Side-chain replacements in an antibody Fv against a helix-turn-helix protein

The target was a helix-turn-helix type 11 domain-containing protein from Chloroflexota, possibly a single domain of it.

Target sequence: MGRRPSQGRLDKYEEIIPEHPDTIRPSQIAQFLQVSRSTVQRDLPALEEQGTLLIEDNRGLLSLFRRRG

Starting Fv, numbered sequentially along each chain: VH: QVQLVQSGAEVKKPGASVKVSCKASGYTSTGPLMNWVRQAPGQGLEWIGWIHRFVDLTKYNEKFKGRVTMTRDTSISTAYMELSRLRSDDTAVYYCATLVRTGPYRHSYWGQGTLVTVSS VL: DIQMTQSPSSLSASVGDRVTITCKASQNIYEYLAWFQQKPGKAPKALIYSASNLLSGVPSRFSGSGSGTDFTLTISSLQPEDFATYYCQQRQGNTRTFGQGTKLEIK

This is the structural model for those sequences.
């Protein structure tokens, strides 16, 4: 997929993904955004590109990680 | 600026239930989790659980599991905590709280607290 | 369940003192520890998240350190507004547990 998702959709990810170590399922994100689970997976590079660091655990659950100092 | 406003104080009898509300305002940037914390008179803080603001996701302190239910109404930006089968040792101030992310910064917001008194 | 034990339970100090409060977890919580401040009659506020990161607006005289099971909150030069009760809180595994609190009183 060569198309970058809208900033509006990217902002919703940061709003709904809890900070590590709290987690959320990609399927719950997809349901909230009314998109497919594959769309969520394809959006992840754009999130990381804008500095939204994500952690995926061994069960595929997502959390938000940002270093603060 | 986020503001959390809670419902007013309540007086209940043992065996009853209480439902405390927490309305958030000013928050296009509030964090996704709303925590509930209580404090009995003269005592420390006790975490009850959290609810996600947007999806069906909750976690409860095992001590309260079976007696606590957290819900939300996203159309009015309000979270609820209901505690059932009340006992005198449930007398406490109940707080809602969230951690808001704004760019690299984190902000702590707490409601003003709701006193729940359980007495016969 | 993860238990959090704070030390000391209370202490007296003077303005300008360096104050250290410790918190011990019953099992490894990595860096997932927060510190909170509460003044009488008021809601608590978070000071530090993930062991060492200051929240916005928290004075730089506050610092946190530690990982695993042993954690420290330090106030480098105590100010009059710092007299309060302090709580640590673990955040490992989607749950939260507060320590019992440390009351910091003016000497």

Every structure and binding outcome here was computed, and none was measured.

The first round replaced light-chain Y with I at position 49, and the complex was predicted to be about as stable as before. This framework tyrosine had only grazed target R68, while isoleucine rested against target R66. Trading these contacts made little apparent difference, and the starting design remained the current lead.

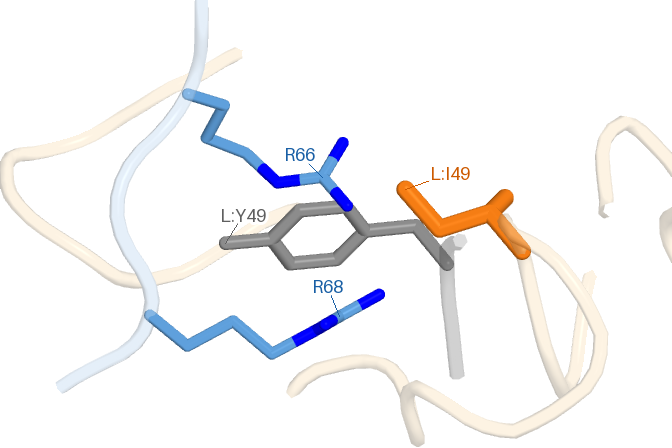
Light-chain Y to I at position 49 with target R66 and R68; in the close-ups, old side chains are gray, new ones orange and target residues blue. The close-ups each come from a single predicted structure, whose polar contacts are dashed; the discussion ignores those that don't recur across predictions.

Round 2 introduced heavy-chain H to W at position 52 and light-chain N to D at position 94, which severely impaired predicted binding. The histidine had lain against target I16 and hydrogen-bonded to its backbone, and the asparagine had bonded to the backbone of target T23. The variant could not be placed reliably on the target. Tryptophan may have been too bulky, or aspartate may have lacked a needed hydrogen-bond donor, and the pair was discarded.

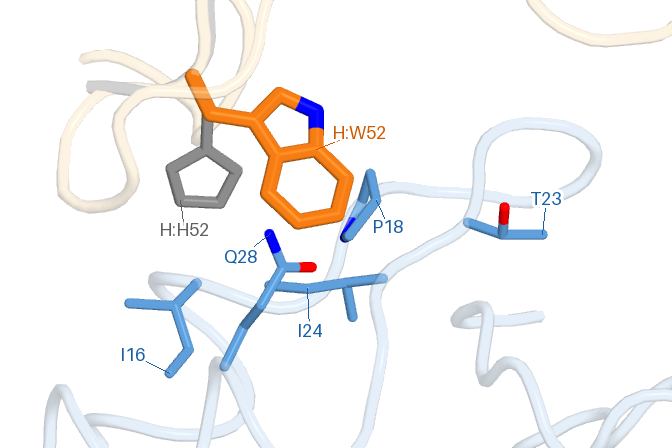
Heavy-chain H to W at position 52, overlaid on the earlier pose, with target I16, P18, T23, I24 and Q28.

In round 3, the form with heavy-chain P to Q at position 104 and light-chain N to I at position 94 was predicted to perform worse than the current lead. Position 104 merely shifted a faint contact from target R68 to R67. Isoleucine, whose side chain cannot hydrogen-bond, lost the link to target T23. That loss was a plausible cause, though not an isolated one, and a new bond from heavy-chain W50 to target D22 did not rescue the variant.

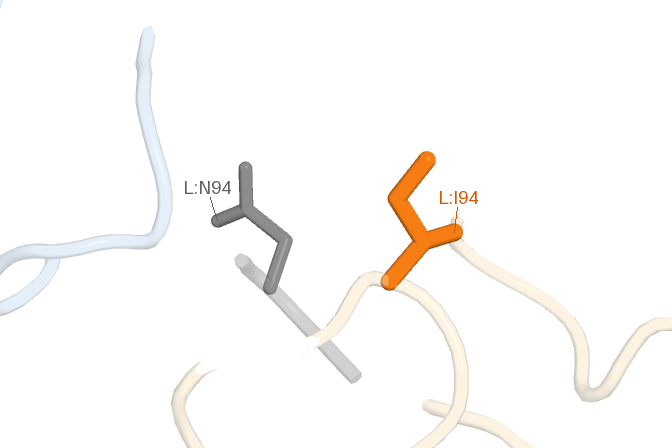
Light-chain N to I at position 94, with the old binder overlaid on the new pose and no target residue near enough to draw.

Round 4 combined heavy-chain F to L at position 54 with heavy-chain R to T at position 101, and was predicted to stabilize the complex. Leucine kept the phenylalanine's contacts with target E15 and F32, though not with I16. In CDR-H3, arginine had formed a salt bridge with target E19, bonded to the E14 backbone and touched L64. Threonine instead hydrogen-bonded to target E19 and lay against R66. A small neutral residue may have suited this arginine-rich stretch of the target better, but the credit could not be divided. Both replacements entered the current lead.

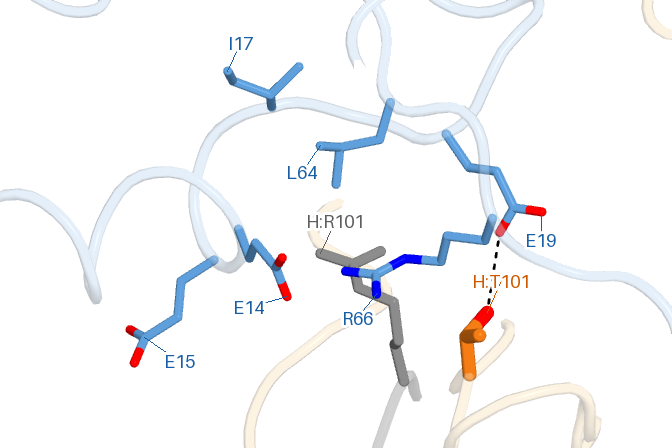
Heavy-chain R to T at position 101 with target E14, E15, I17, E19, L64 and R66.

When introduced in round 5, light-chain S to D at position 50 had little effect on predicted binding. Serine had scarcely reached target R68, whereas aspartate formed a salt bridge with it. Exposed ion pairs often gain little over contact with water, which may explain the result. The replacement was not kept.

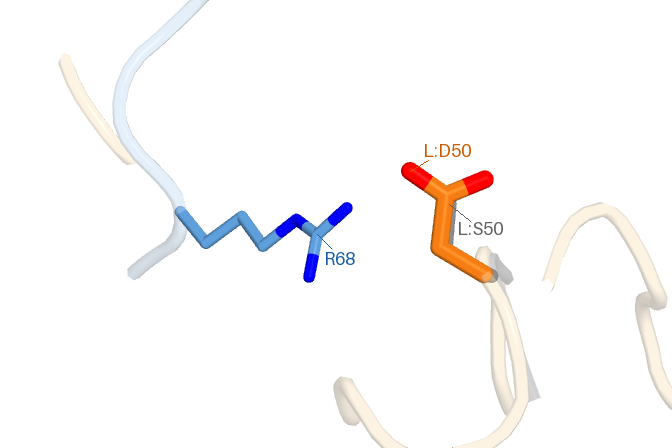
Light-chain S to D at position 50 with target R68.

The round 6 form, with heavy-chain L to F at position 33 and heavy-chain H to N at position 52, fared far worse than the current lead in the prediction. The leucine had nestled against target P18 and D22, close to where the histidine held I16. No dependable binding arrangement emerged. Phenylalanine may have crowded the site, or asparagine may have failed to reproduce the histidine ring's fit.

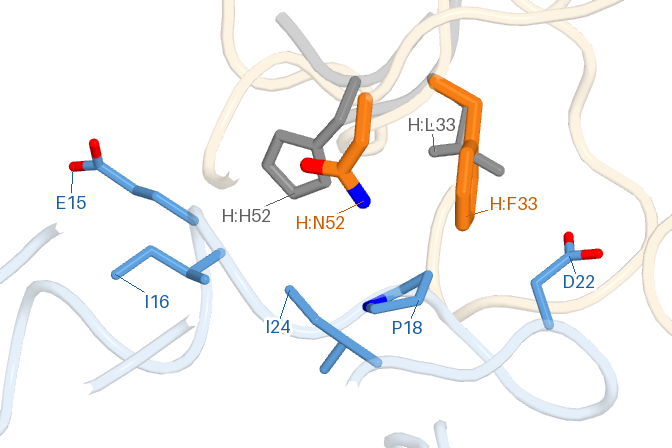
Heavy-chain L to F at position 33 and H to N at position 52, overlaid on the earlier pose, with target E15, I16, P18, D22 and I24.

Round 7 paired heavy-chain P to A at position 32 with light-chain S to D at position 50, leaving the modelled stability about unchanged. Alanine touched target P18 as proline had, suggesting that a small nonpolar side chain sufficed. This time the aspartate made no lasting contact, which cast doubt on its earlier salt bridge. Heavy-chain R53 paired with target E15, but without net benefit, and neither replacement was retained.

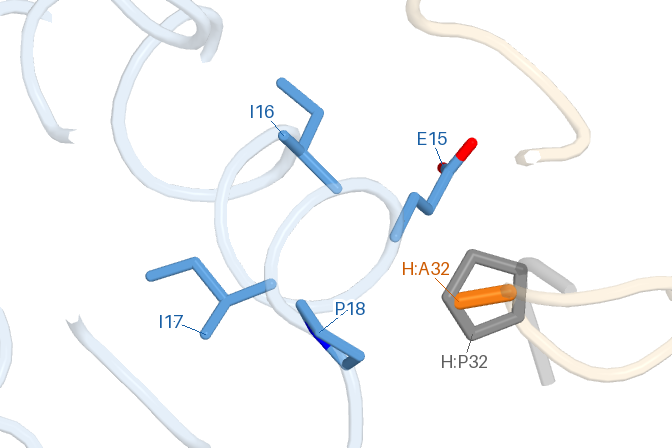
Heavy-chain P to A at position 32 with target E15, I16, I17 and P18.

In round 8, heavy-chain T to D at position 30 and heavy-chain P to G at position 104 sharply weakened predicted binding. Aspartate exchanged the threonine's contact with target R66 for a salt bridge with R67. Glycine lost the backbone hydrogen bond that position 104 had made with target G69, and heavy-chain T101 came away from target R66. Swapping rigid proline for flexible glycine may have loosened CDR-H3. Whatever the cause, the new salt bridge did not compensate.

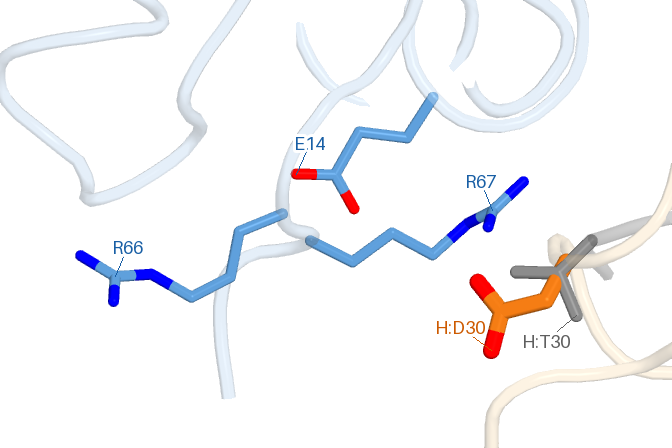
Heavy-chain T to D at position 30 with target E14, R66 and R67.

The round 9 form carried heavy-chain P to G at position 32 and heavy-chain T to G at position 101, and was expected to perform far worse than the current lead. Its position on the target was uncertain. The replacements removed the side chains that had touched target P18 and hydrogen-bonded to target E19. Glycine also frees the backbone, so lost contacts and looser loops could both have contributed.

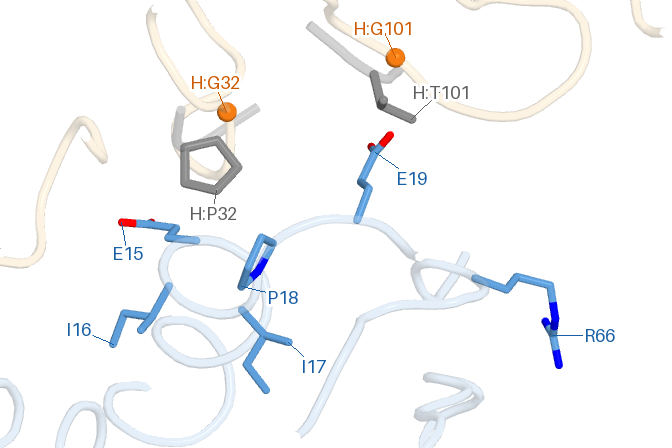
Heavy-chain T to G at position 101 and P to G at position 32 with target E15, I16, I17, P18, E19 and R66.

Round 10 changed only heavy-chain L to V at position 54, which was predicted to destabilize the complex greatly. Leucine had reached both target E15 and F32, but valine reached only F32. Valine is shorter and branches next to the backbone. Since phenylalanine had also spanned both residues, this site appeared to need reach as well as hydrophobicity.

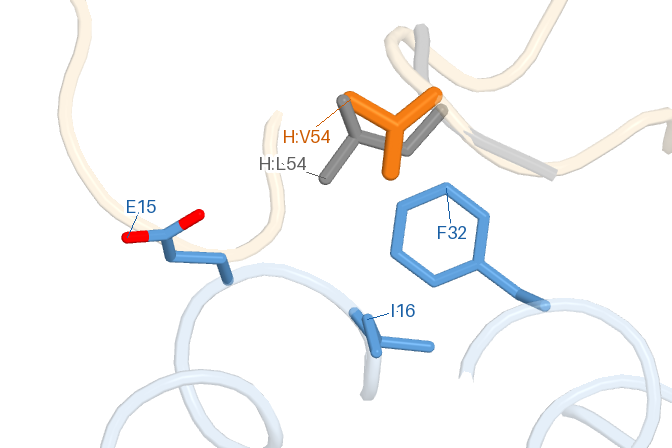
Heavy-chain L to V at position 54 with target E15, I16 and F32.

Introduced alone in round 11, light-chain Y to K at position 32 badly impaired predicted binding. The CDR-L1 tyrosine had hydrogen-bonded to target H20 and lain against H20 and P21. With lysine, the model found no convincing complex. Lysine removed the flat ring and added a positive charge near target H20 and R68, and that charge may have been especially unwelcome.

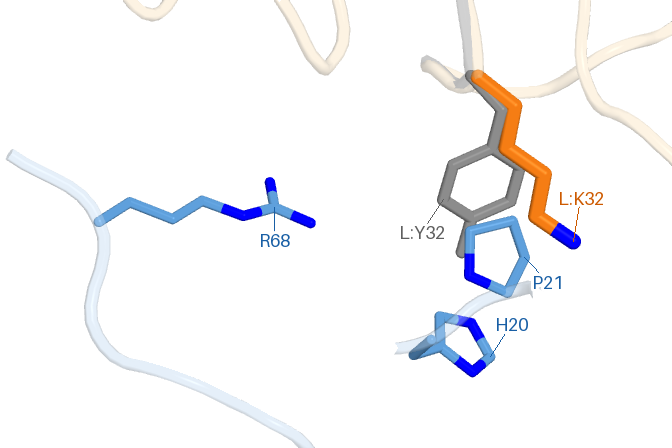
Light-chain Y to K at position 32, overlaid on the earlier pose, with target H20, P21 and R68.

In round 12, the form with heavy-chain L to I at position 57 and light-chain N to T at position 94 was computed to fall far below the current lead. Leucine had contacted target I24 and Q28, while asparagine had bonded to both the backbone and side chain of target T23. The variant had no trustworthy placement. Both replacements looked conservative, but each put a branch beside the backbone, which could have spoiled the fit at either site.

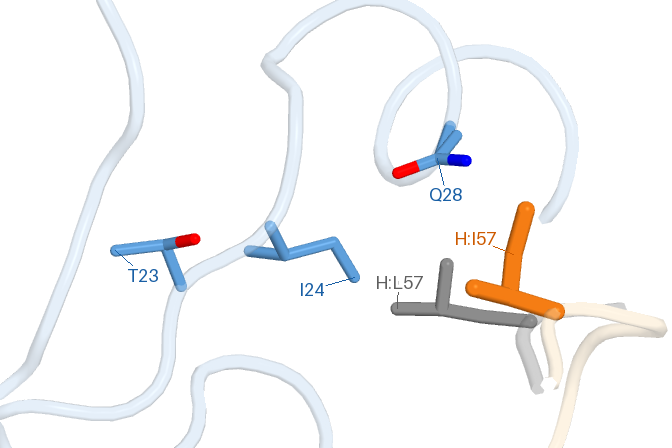
Heavy-chain L to I at position 57, overlaid on the earlier pose, with target T23, I24 and Q28.

Round 13 brought heavy-chain L to S at position 54 together with heavy-chain D to S at position 56, and the predicted complex was much less stable. Its geometry could not be settled. The aspartate had made no regular target contact, whereas the leucine had covered target E15 and F32. Given the valine result, the small polar serine at position 54 was the likelier cause.

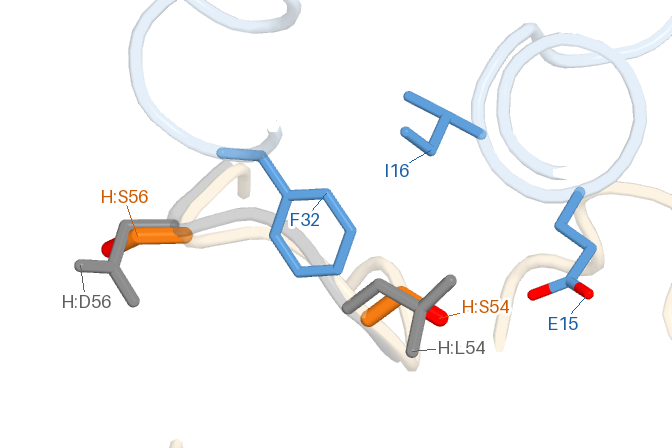
Heavy-chain L to S at position 54 and D to S at position 56 with target E15, I16 and F32.

When introduced in round 14, heavy-chain D to G at position 56 improved predicted binding. Neither residue made a persistent target contact, and heavy-chain T30 even lost its touch with target R66, so the contacts did not explain the gain. Glycine may have eased the CDR-H2 turn that presented the neighboring hydrophobic residues, or removing the charge may have helped. The replacement joined the current lead.

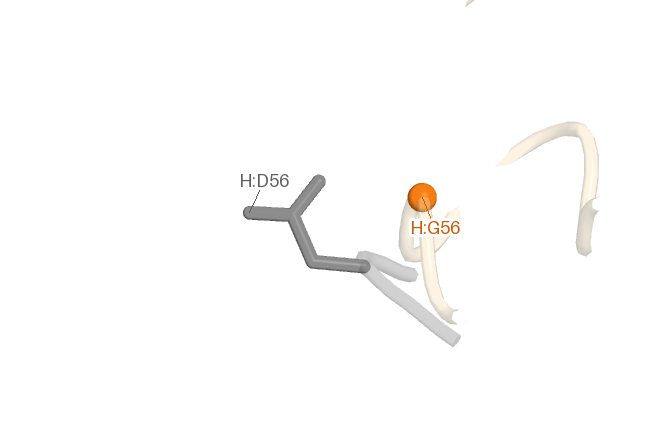
Heavy-chain D to G at position 56, with no target residue near enough to draw.

The round 15 form, with heavy-chain R to E at position 106 and light-chain Y to L at position 49, was predicted to do worse than the current lead. Arginine had paired with target E19 and bonded to the R67 backbone, although it sat near the like-charged R68. Glutamate paired with target R66 but faced the negative E19, trading one repulsion for another. Leucine lost the tyrosine's contact with target R68, and heavy-chain P104 let go of target R67 and G69. As isoleucine had been tolerated at light-chain position 49, the charge reversal was the stronger suspect.

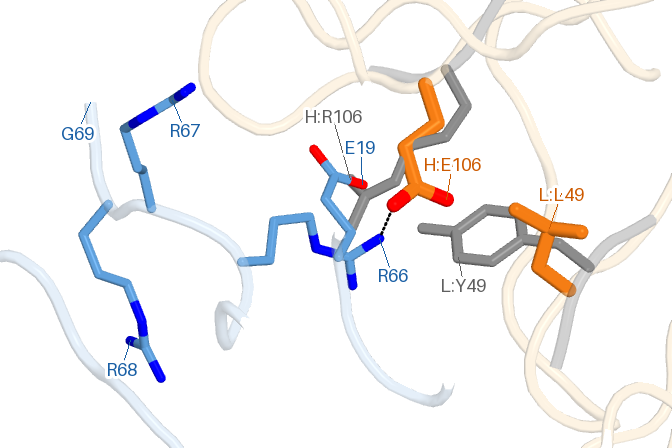
Heavy-chain R to E at position 106 and light-chain Y to L at position 49 with target E19 and R66 through G69.

Round 16 combined heavy-chain G to L at position 103 with light-chain Q to I at position 92, and stabilized the modelled complex. Leucine settled against target R67, which glycine had only brushed, and arginine's long aliphatic stem can suit such a partner. Heavy-chain T101 and T102 gained hydrogen bonds to target E19, while contacts from heavy-chain T101 to target R66 and from heavy-chain P104 to target R67 and G69 disappeared. Light-chain position 92 stayed off the target throughout. A reseated CDR-H3 was thus the more visible explanation, though neither replacement was tested alone. Both passed into the current lead.

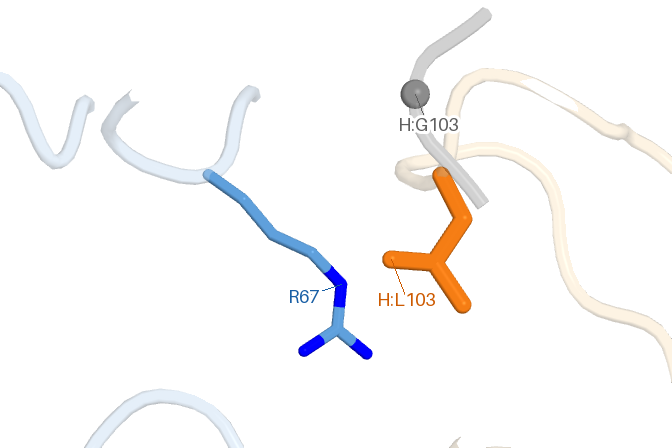
Heavy-chain G to L at position 103 with target R67.

In round 17, heavy-chain S to Y at position 29 and light-chain Y to Q at position 32 left predicted binding essentially as it was. The new tyrosine hydrogen-bonded to target E19 and leaned on R67, which serine had hardly reached. Glutamine kept contact with target P21 but lost H20, and heavy-chain T102 lost target L64. Gains and losses may have cancelled. The light-chain ring therefore seemed dispensable in this setting, where its replacement was neutral rather than positive like lysine. The pair was not adopted.

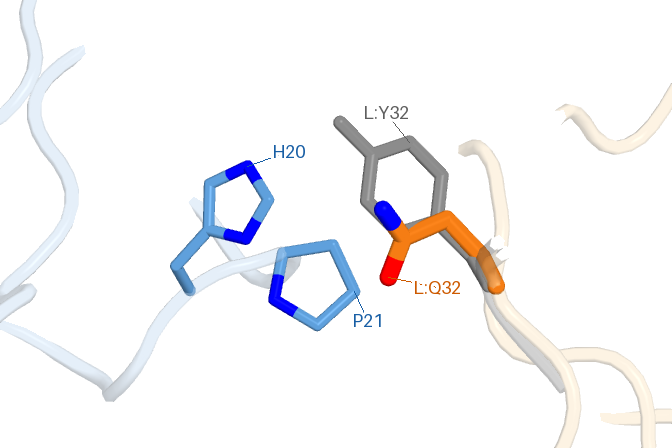
Light-chain Y to Q at position 32 with target H20 and P21.

The best design overall was the one from round 16, predicted to bind far better than the start and modelled with a confident interface. It carried heavy-chain F to L at position 54, D to G at 56, R to T at 101 and G to L at 103, plus light-chain Q to I at 92.

Final sequence: VH: QVQLVQSGAEVKKPGASVKVSCKASGYTSTGPLMNWVRQAPGQGLEWIGWIHRLVGLTKYNEKFKGRVTMTRDTSISTAYMELSRLRSDDTAVYYCATLVTTLPYRHSYWGQGTLVTVSS VL: DIQMTQSPSSLSASVGDRVTITCKASQNIYEYLAWFQQKPGKAPKALIYSASNLLSGVPSRFSGSGSGTDFTLTISSLQPEDFATYYCQQRIGNTRTFGQGTKLEIK

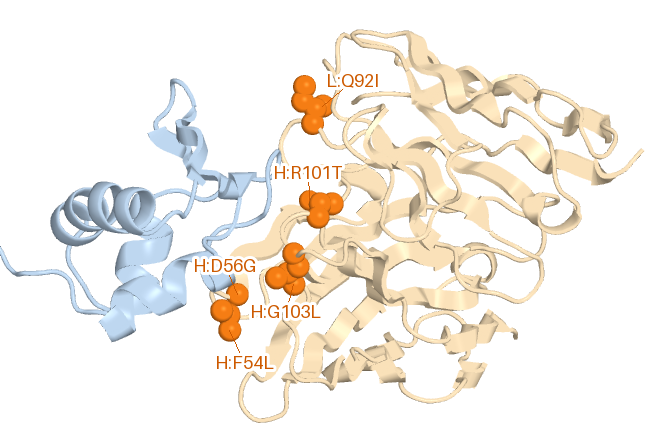
The whole final complex, with the target pale blue, the binder pale orange and side chains that differ from the start as orange spheres.

Taken together, the predictions favored a binder that gripped the target from E15 to T23 and covered the nearby helix bearing Q28 and F32. Heavy-chain position 54 needed a hydrophobic side chain long enough to span target E15 and F32, flanked by V55 and L57 and helped by glycine at 56. Heavy-chain P32 and L33 supplied nonpolar surface for target P18, and heavy-chain H52 held the backbone of target I16. In CDR-H3, the favored arrangement offered small hydroxyl-bearing residues at 101 and 102 to target E19, and leucine at 103 to target R67. Light-chain Y32 covered target H20 and P21, light-chain N94 hydrogen-bonded to target T23, and light-chain R91 and R96 formed salt bridges with target D22.

The predictions argued most directly against shortening heavy-chain position 54 or placing lysine at light-chain position 32. Every variant that altered heavy-chain H52 or light-chain N94, put glycine at heavy-chain position 32, 101 or 104, or reversed the charge at heavy-chain 106 also scored lower, although always alongside another replacement. Acidic side chains that paired with target R66, R67 or R68 never came with a predicted gain, so close fit and hydrogen bonds to the target's central loop looked more valuable than extra salt bridges to its tail.